Interviewer: An isoleucine sits beside an arginine near the end of a helix in the bacterial competence protein TfoX, and a nanobody is modelled against that spot. Both chains are numbered sequentially, without antibody numbering.

The target is: MRAGRKEDSYRDFVLDQLRFLGGIGCRSMFGGYGLYLGADFFGILHAGRLYFKTDEKTREKYRIRGMAPFAPSEKQVLKAYYEVPGEIVEDDELLASWAREAATCRGRGKVPSREKG

The starting nanobody is: QVQLVESGGGLVQAGGSLRLSCAASGSVFRVLLRGWYRQAPGKERELVAAITSDGYPRYADSVKGRFTISRDNAKNTVYLQMNSLKPEDTAVYYCNFEAVVLVGGRREIVNYWGKGTPVTVSS

Modelled complex:
Amino acid sequence: MRAGRKEDSYRDFVLDQLRFLGGIGCRSMFGGYGLYLGADFFGILHAGRLYFKTDEKTREKYRIRGMAPFAPSEKQVLKAYYEVPGEIVEDDELLASWAREAATCRGRGKVPSREKG
Amino acid sequence: QVQLVESGGGLVQAGGSLRLSCAASGSVFRVLLRGWYRQAPGKERELVAAITSDGYPRYADSVKGRFTISRDNAKNTVYLQMNSLKPEDTAVYYCNFEAVVLVGGRREIVNYWGKGTPVTVSS
Repeated sequence: MRAGRKEDSYRDFVLDQLRFLGGIGCRSMFGGYGLYLGADFFGILHAGRLYFKTDEKTREKYRIRGMAPFAPSEKQVLKAYYEVPGEIVEDDELLASWAREAATCRGRGKVPSREKG
Repeated sequence: QVQLVESGGGLVQAGGSLRLSCAASGSVFRVLLRGWYRQAPGKERELVAAITSDGYPRYADSVKGRFTISRDNAKNTVYLQMNSLKPEDTAVYYCNFEAVVLVGGRREIVNYWGKGTPVTVSS
């Protein structure tokens, strides 16, 4: 078993959990992968963890569960992205619901935020 | 049908303690989150504390260090130990369970709420 295959395995697991959403894109970024629903960037896979985009209305349900914002380095925290709770990741229907919600959030996205859905 | 029953509220002097309990009176499966909320007269309901099934607690800033949430998964209960009570803690306290249920064959998160237990903290 190679180290890169473990990262790919989690990516593949998450993509399988989201298989019924349709239109999921996955691209390398942030030392991991970025997730798109159509043109809408909604999530990050990094170091075996999944993070979803949040806004002021959706963020509380992550914080109440003790989820932390995405911190790709010691110097940088992307406060718009929060770790998805394991109980949600493991339930494909709940994960799909949270992913669709994340895809509607218009947070601090560098590139995809300019396209109209 | 799931019903939540709170107990342990009442009248207490400032500086005193109370322990709230909340039990589900039915079969509750896949509980994701248990919480306590409170609502004082003329105010919005606010979160006091929440705890995940694996025991990870969260607290409102106003109660940190004074209140402790705990749960018993086997008994479908949640507890709130309230120490060093202040008059501003006076409110009706509601328990909340977030659970996964089947609705039309799909899994959804549903919130169950108790009827509330009054807590009055006198000066």

How do they meet?

Designer: That pair is target I64 and R65. Binder L33, L47, A50, Y56 and R58 gather around it and the adjacent G66, while binder E98 forms a salt bridge with R65. Binder R30, R107 and I109 reach a second patch, target D91 to L94. Every structure here is model-generated, and every binding effect is predicted from those structures, not measured.

Interviewer: Each round makes a mutation in the template, the best design so far. What happens with D to N at position 54?

Designer: Binder D54, in CDR2, has no steady contact with the target, yet the mutant is predicted to bind more weakly. It has no reliable pose, and the contacts don't explain why removing this charge matters.

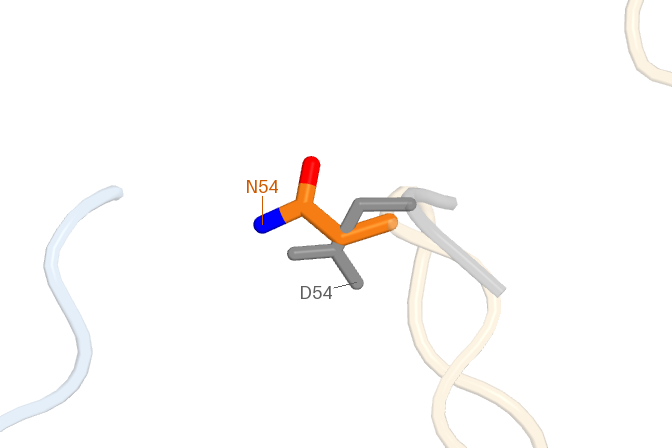
D to N at position 54, overlaid on the template's pose, with the old side chain gray and the new one orange; target residues, blue in these close-ups, are too distant to appear. Dashes in these pictures mark polar contacts in a single prediction; the description keeps to bonds found in a majority of the models.

Interviewer: And R to P at position 107?

Designer: In CDR3, R107 lies against target D91 and E93, forms salt bridges with D91 and D92, and hydrogen-bonds to E93 through the backbone. The mutant is far less likely to bind, by the model, and cannot be placed with confidence. Proline has neither a positive charge nor a backbone NH, so it probably cannot engage this acidic stretch.

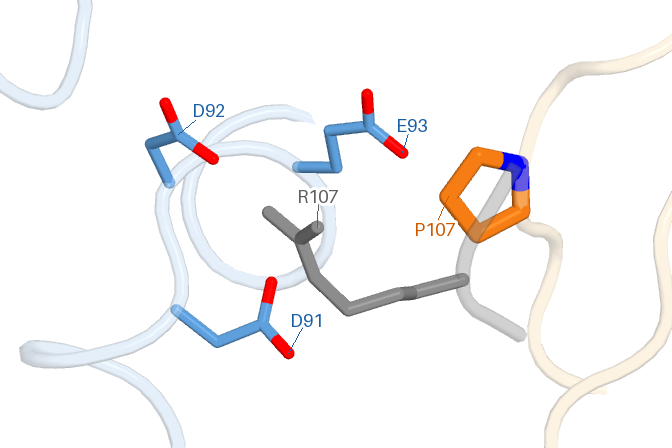
R to P at position 107, with target D91, D92 and E93.

Interviewer: What about L to G at position 33?

Designer: L33, in CDR1, rests on target I64 and R65. Glycine makes a much poorer predicted binder, with no dependable pose. Removing the side chain presumably takes away a close nonpolar fit against I64.

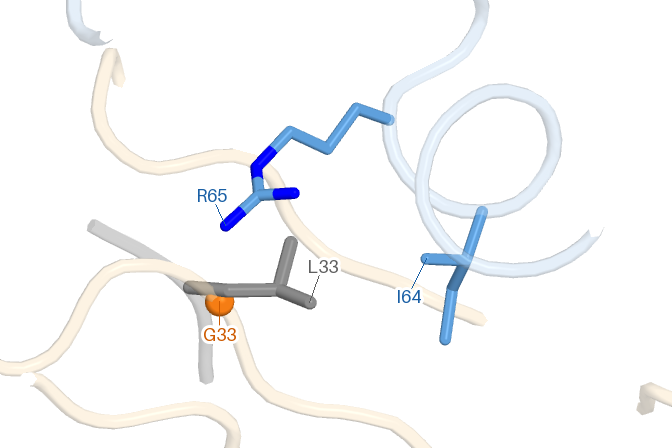
L to G at position 33, with target I64 and R65.

Interviewer: Next is V to A at position 101.

Designer: This CDR3 valine makes no consistent target contact. The mutant is predicted to bind more tightly and becomes the template. Alanine makes no steady contact either, but binder I109 now also meets target W98. The smaller side chain may let the loop settle differently, an indirect effect.

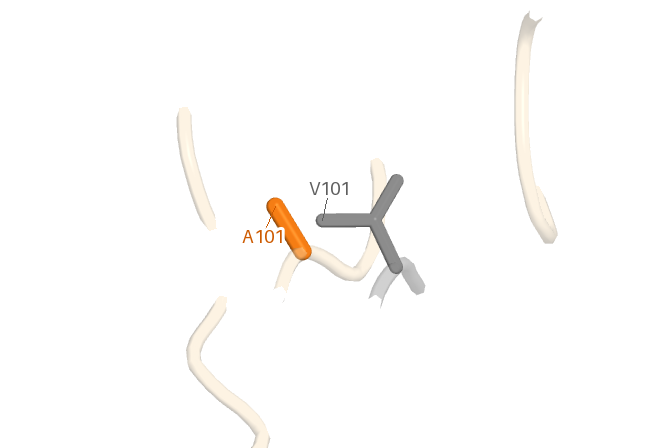
V to A at position 101, with no target residue near enough to draw.

Interviewer: With A101 in place, how does L to V at position 33 fare?

Designer: In this template L33 contacts target I64. Predicted binding is much weaker with valine, even though it touches both I64 and R65. The contacts alone don't account for that; perhaps the shorter side chain, branched close to the backbone, fits less well.

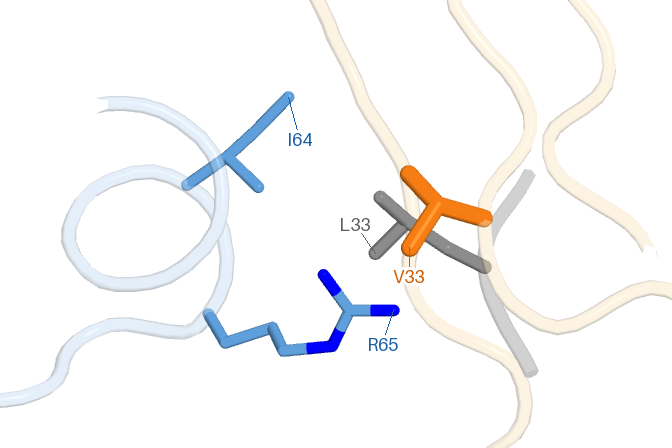
L to V at position 33, with target I64 and R65.

Interviewer: And L to R at position 33?

Designer: Replacing the leucine that lies on target I64 leaves the nanobody far less likely to bind, by the model. No convincing pose emerges. Arginine is long and charged, probably a bad match for a nonpolar spot beside the target's own R65.

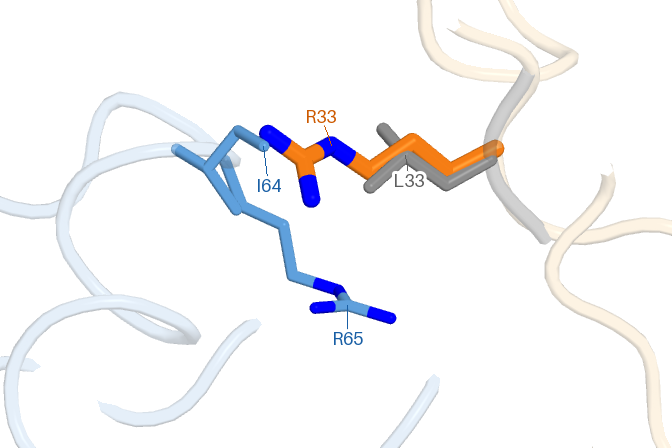
L to R at position 33, overlaid on the template's pose, with target I64 and R65.

Interviewer: One residue over, what does L to F at position 32 do?

Designer: Binder L32 leans on target E87. The mutant is a poorer predicted binder, although phenylalanine reaches I88 and L94 as well as E87. The ring may be awkward to accommodate, and touching more residues need not mean fitting better.

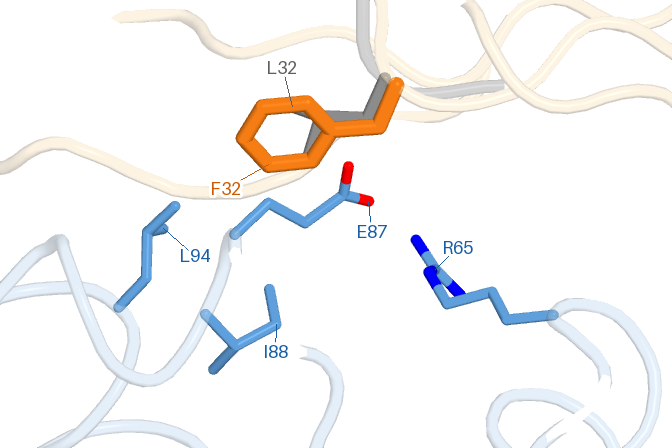
L to F at position 32, with target R65, E87, I88 and L94.

Interviewer: What about L to F at position 33?

Designer: Here the ring replaces the leucine against target I64, and the design is predicted to bind far more weakly. Its pose is uncertain. Phenylalanine is still hydrophobic, which suggests that size and shape matter here too.

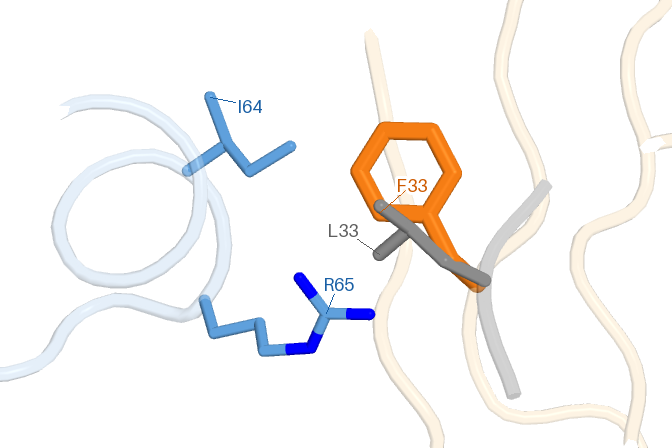
L to F at position 33, with target I64 and R65.

Interviewer: Then comes V to L at position 100.

Designer: Binder V100, in CDR3, only grazes target L94. Leucine gives a much poorer predicted binder, without a trustworthy pose. So light a contact doesn't explain the drop, though valine might help maintain the loop's shape.

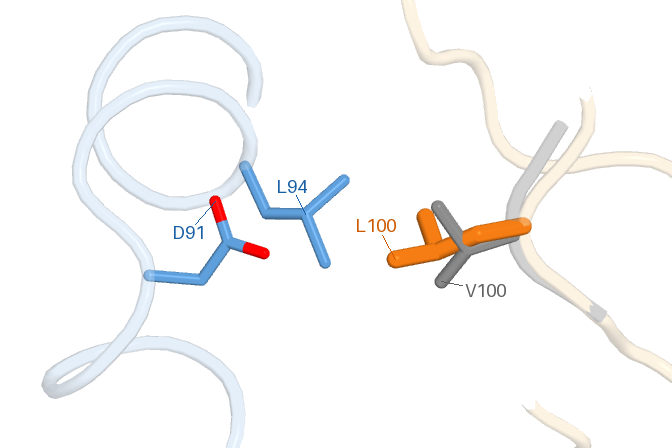
V to L at position 100, overlaid on the template's pose, with target D91 and L94.

Interviewer: How about R to Y at position 58?

Designer: R58, in CDR2, sits against target G66. With tyrosine the nanobody is more likely to bind, by the model, so the template now carries Y58 along with A101. The tyrosine hydrogen-bonds to target E60 and packs against I64. Elsewhere, binder T52 picks up target R65, while binder A50 loses I64. Tyrosine probably suits this spot by offering a ring to the isoleucine and a hydroxyl to the glutamate.

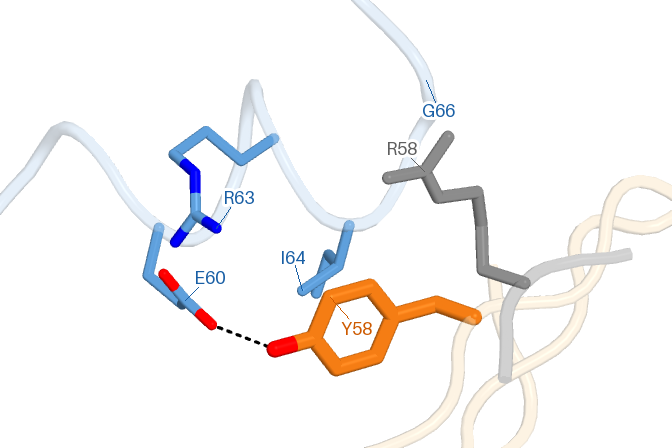
R to Y at position 58, with target E60, R63, I64 and G66.

Interviewer: From there, what about Y to V at position 58?

Designer: Y58 has those two partners, target E60 and I64. Valine is predicted to bind more weakly. It keeps the I64 contact but cannot make the hydrogen bond, the likely cost. Target R65 also loses binder T52 and gains L33.

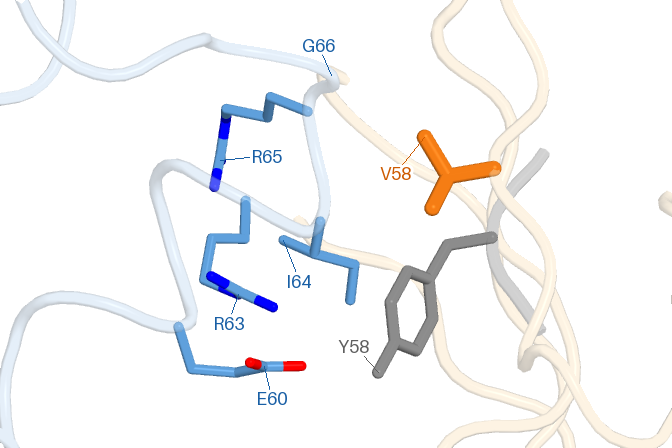
Y to V at position 58, with target E60, R63, I64, R65 and G66.

Interviewer: And R to K at position 106?

Designer: Binder R106, in CDR3, lies near target R100, a like charge. The mutant is about as likely to bind, by the model, and the template keeps arginine. Lysine just brushes target E93. Both side chains are positive and neither makes a salt bridge, which may be why the swap matters little.

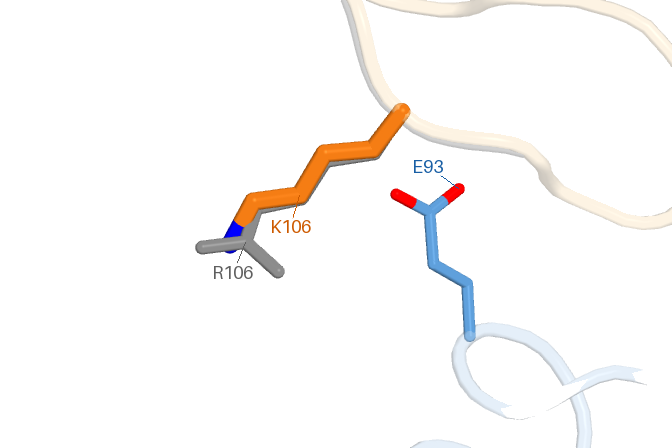
R to K at position 106, with target E93.

Interviewer: What does Y to R at position 56 bring?

Designer: Y56, in CDR2, covers target R65 and G66. The result is a poorer predicted binder. Arginine hydrogen-bonds to the backbone of R65, but the ring's packing is gone, as is binder T52's contact with R65. A flat, neutral side chain seems to suit this surface better than another positive charge.

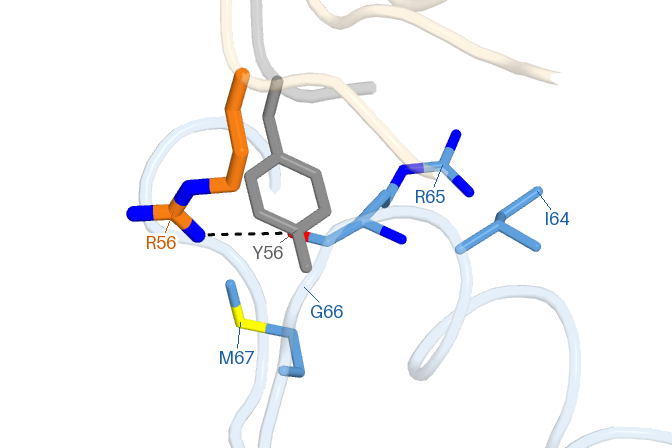
Y to R at position 56, with target I64, R65, G66 and M67.

Interviewer: What about I to K at position 109?

Designer: I109, in CDR3, nestles against target L94 and W98. By the model, the mutant is much less likely to bind. Lysine retains W98 and adds a backbone hydrogen bond with target S97 and a salt bridge with target E101, but loses L94. Contacts shift elsewhere too: binder A50, Y58 and N96 gain target I64, R63 and K61 respectively, while binder T52 leaves R65 and Y56 leaves both R65 and G66. The new polar bonds apparently cannot repay the lost packing.

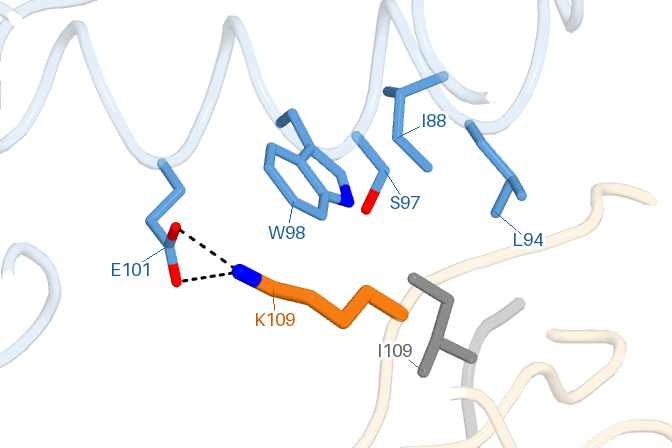
I to K at position 109, with target I88, L94, S97, W98 and E101.

Interviewer: How does L to Y at position 33 do?

Designer: Again the leucine on target I64 is replaced, and predicted binding is far weaker. The model finds no pose it trusts. As with phenylalanine, the ring probably doesn't fit where leucine does.

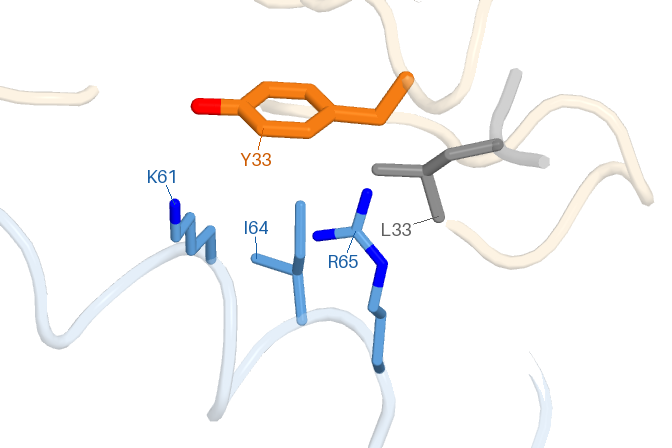
L to Y at position 33, with target K61, I64 and R65.

Interviewer: And R to W at position 107?

Designer: R107 now forms salt bridges with target D91, D92 and E93, keeping its packing and backbone hydrogen bond. Tryptophan makes a far poorer predicted binder, with no settled pose. Unlike proline it has a backbone NH, so the loss of charge common to both is the likelier cause.

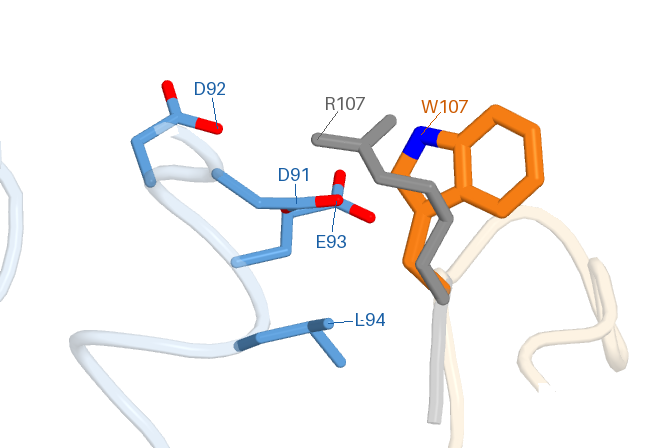
R to W at position 107, overlaid on the template's pose, with target D91, D92, E93 and L94.

Interviewer: What happens with L to A at position 33?

Designer: This trims the side chain touching target I64 to a methyl group. The mutant is predicted to bind much more weakly, and its placement is unreliable. Smaller, larger and charged replacements all fare badly, which points to leucine's particular shape.

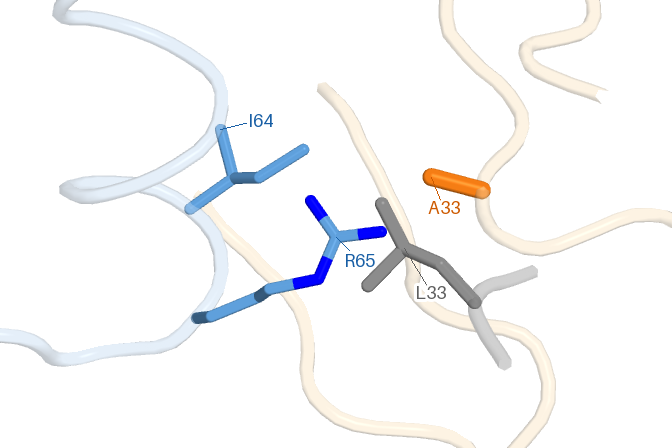
L to A at position 33, with target I64 and R65.

Interviewer: And L to D at position 32?

Designer: In the current template, L32 lightly touches target R65, E87 and I88. Aspartate leaves the design far less likely to bind, by the model, with no clear pose. A negative charge near E87 may be repelled. Taken with phenylalanine, this suggests a preference for a medium-sized nonpolar side chain.

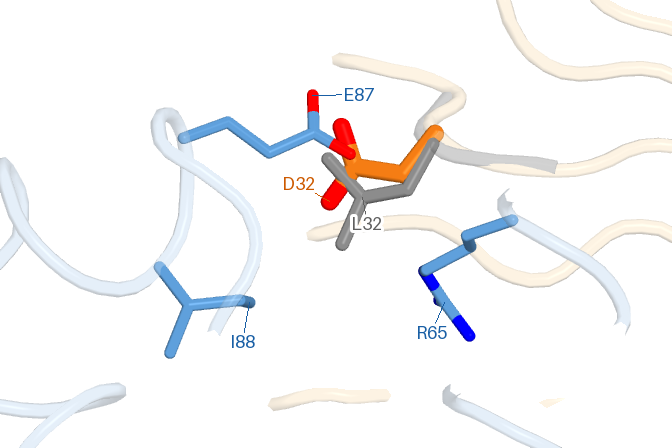
L to D at position 32, overlaid on the template's pose, with target R65, E87 and I88.

Interviewer: What about Y to K at position 58?

Designer: Y58 hydrogen-bonds to target E60 and rests on I64. Lysine yields a poorer predicted binder. It still touches I64, and binder A50 regains that residue, but the E60 bond is gone and the new charge sits near target R63. Like valine, it seems to do only half of tyrosine's job.

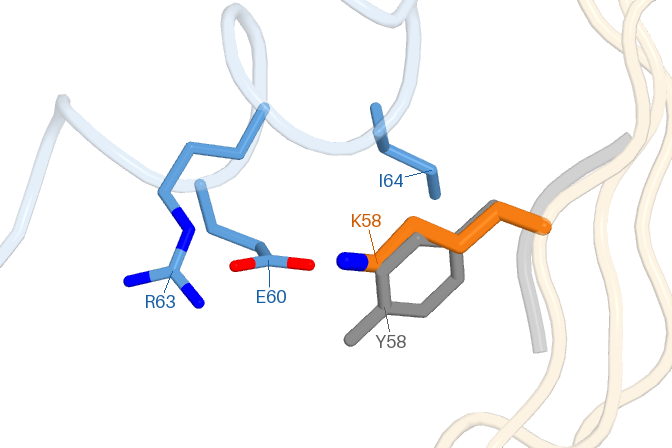
Y to K at position 58, with target E60, R63 and I64.

Interviewer: Which design comes out best overall?

Designer: The one carrying V to A at position 101 and R to Y at position 58. It is a far better predicted binder than the start, though its modelled interface is only moderately confident and real binding is unknown.

Its sequence is: QVQLVESGGGLVQAGGSLRLSCAASGSVFRVLLRGWYRQAPGKERELVAAITSDGYPYYADSVKGRFTISRDNAKNTVYLQMNSLKPEDTAVYYCNFEAVALVGGRREIVNYWGKGTPVTVSS

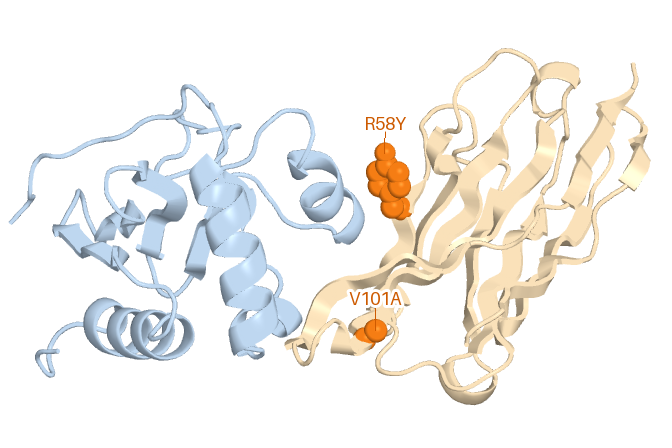
The final complex, with the target pale blue, the binder pale orange and the side chains that differ from the start as orange spheres.

Interviewer: So what does this target want from a binder?

Designer: Around target I64, the predictions favor leucine at binder position 33, tyrosine at 56 to cover R65 and G66, and tyrosine at 58 to reach both I64 and E60. At the second patch, they favor arginine at 107 for the acidic run from D91 to E93, and isoleucine at 109 for L94 and W98. Binder R30 and E98 add salt bridges to target D91 and R65, though no round tests them.

At the margins, they favor the binder's L32, D54 and V100, prefer alanine to valine at 101, and accept arginine or lysine at 106. They argue against resizing L33, removing the charge at 107, or putting charged side chains at 32, 33, 56, 58 or 109, even where that buys a new polar bond.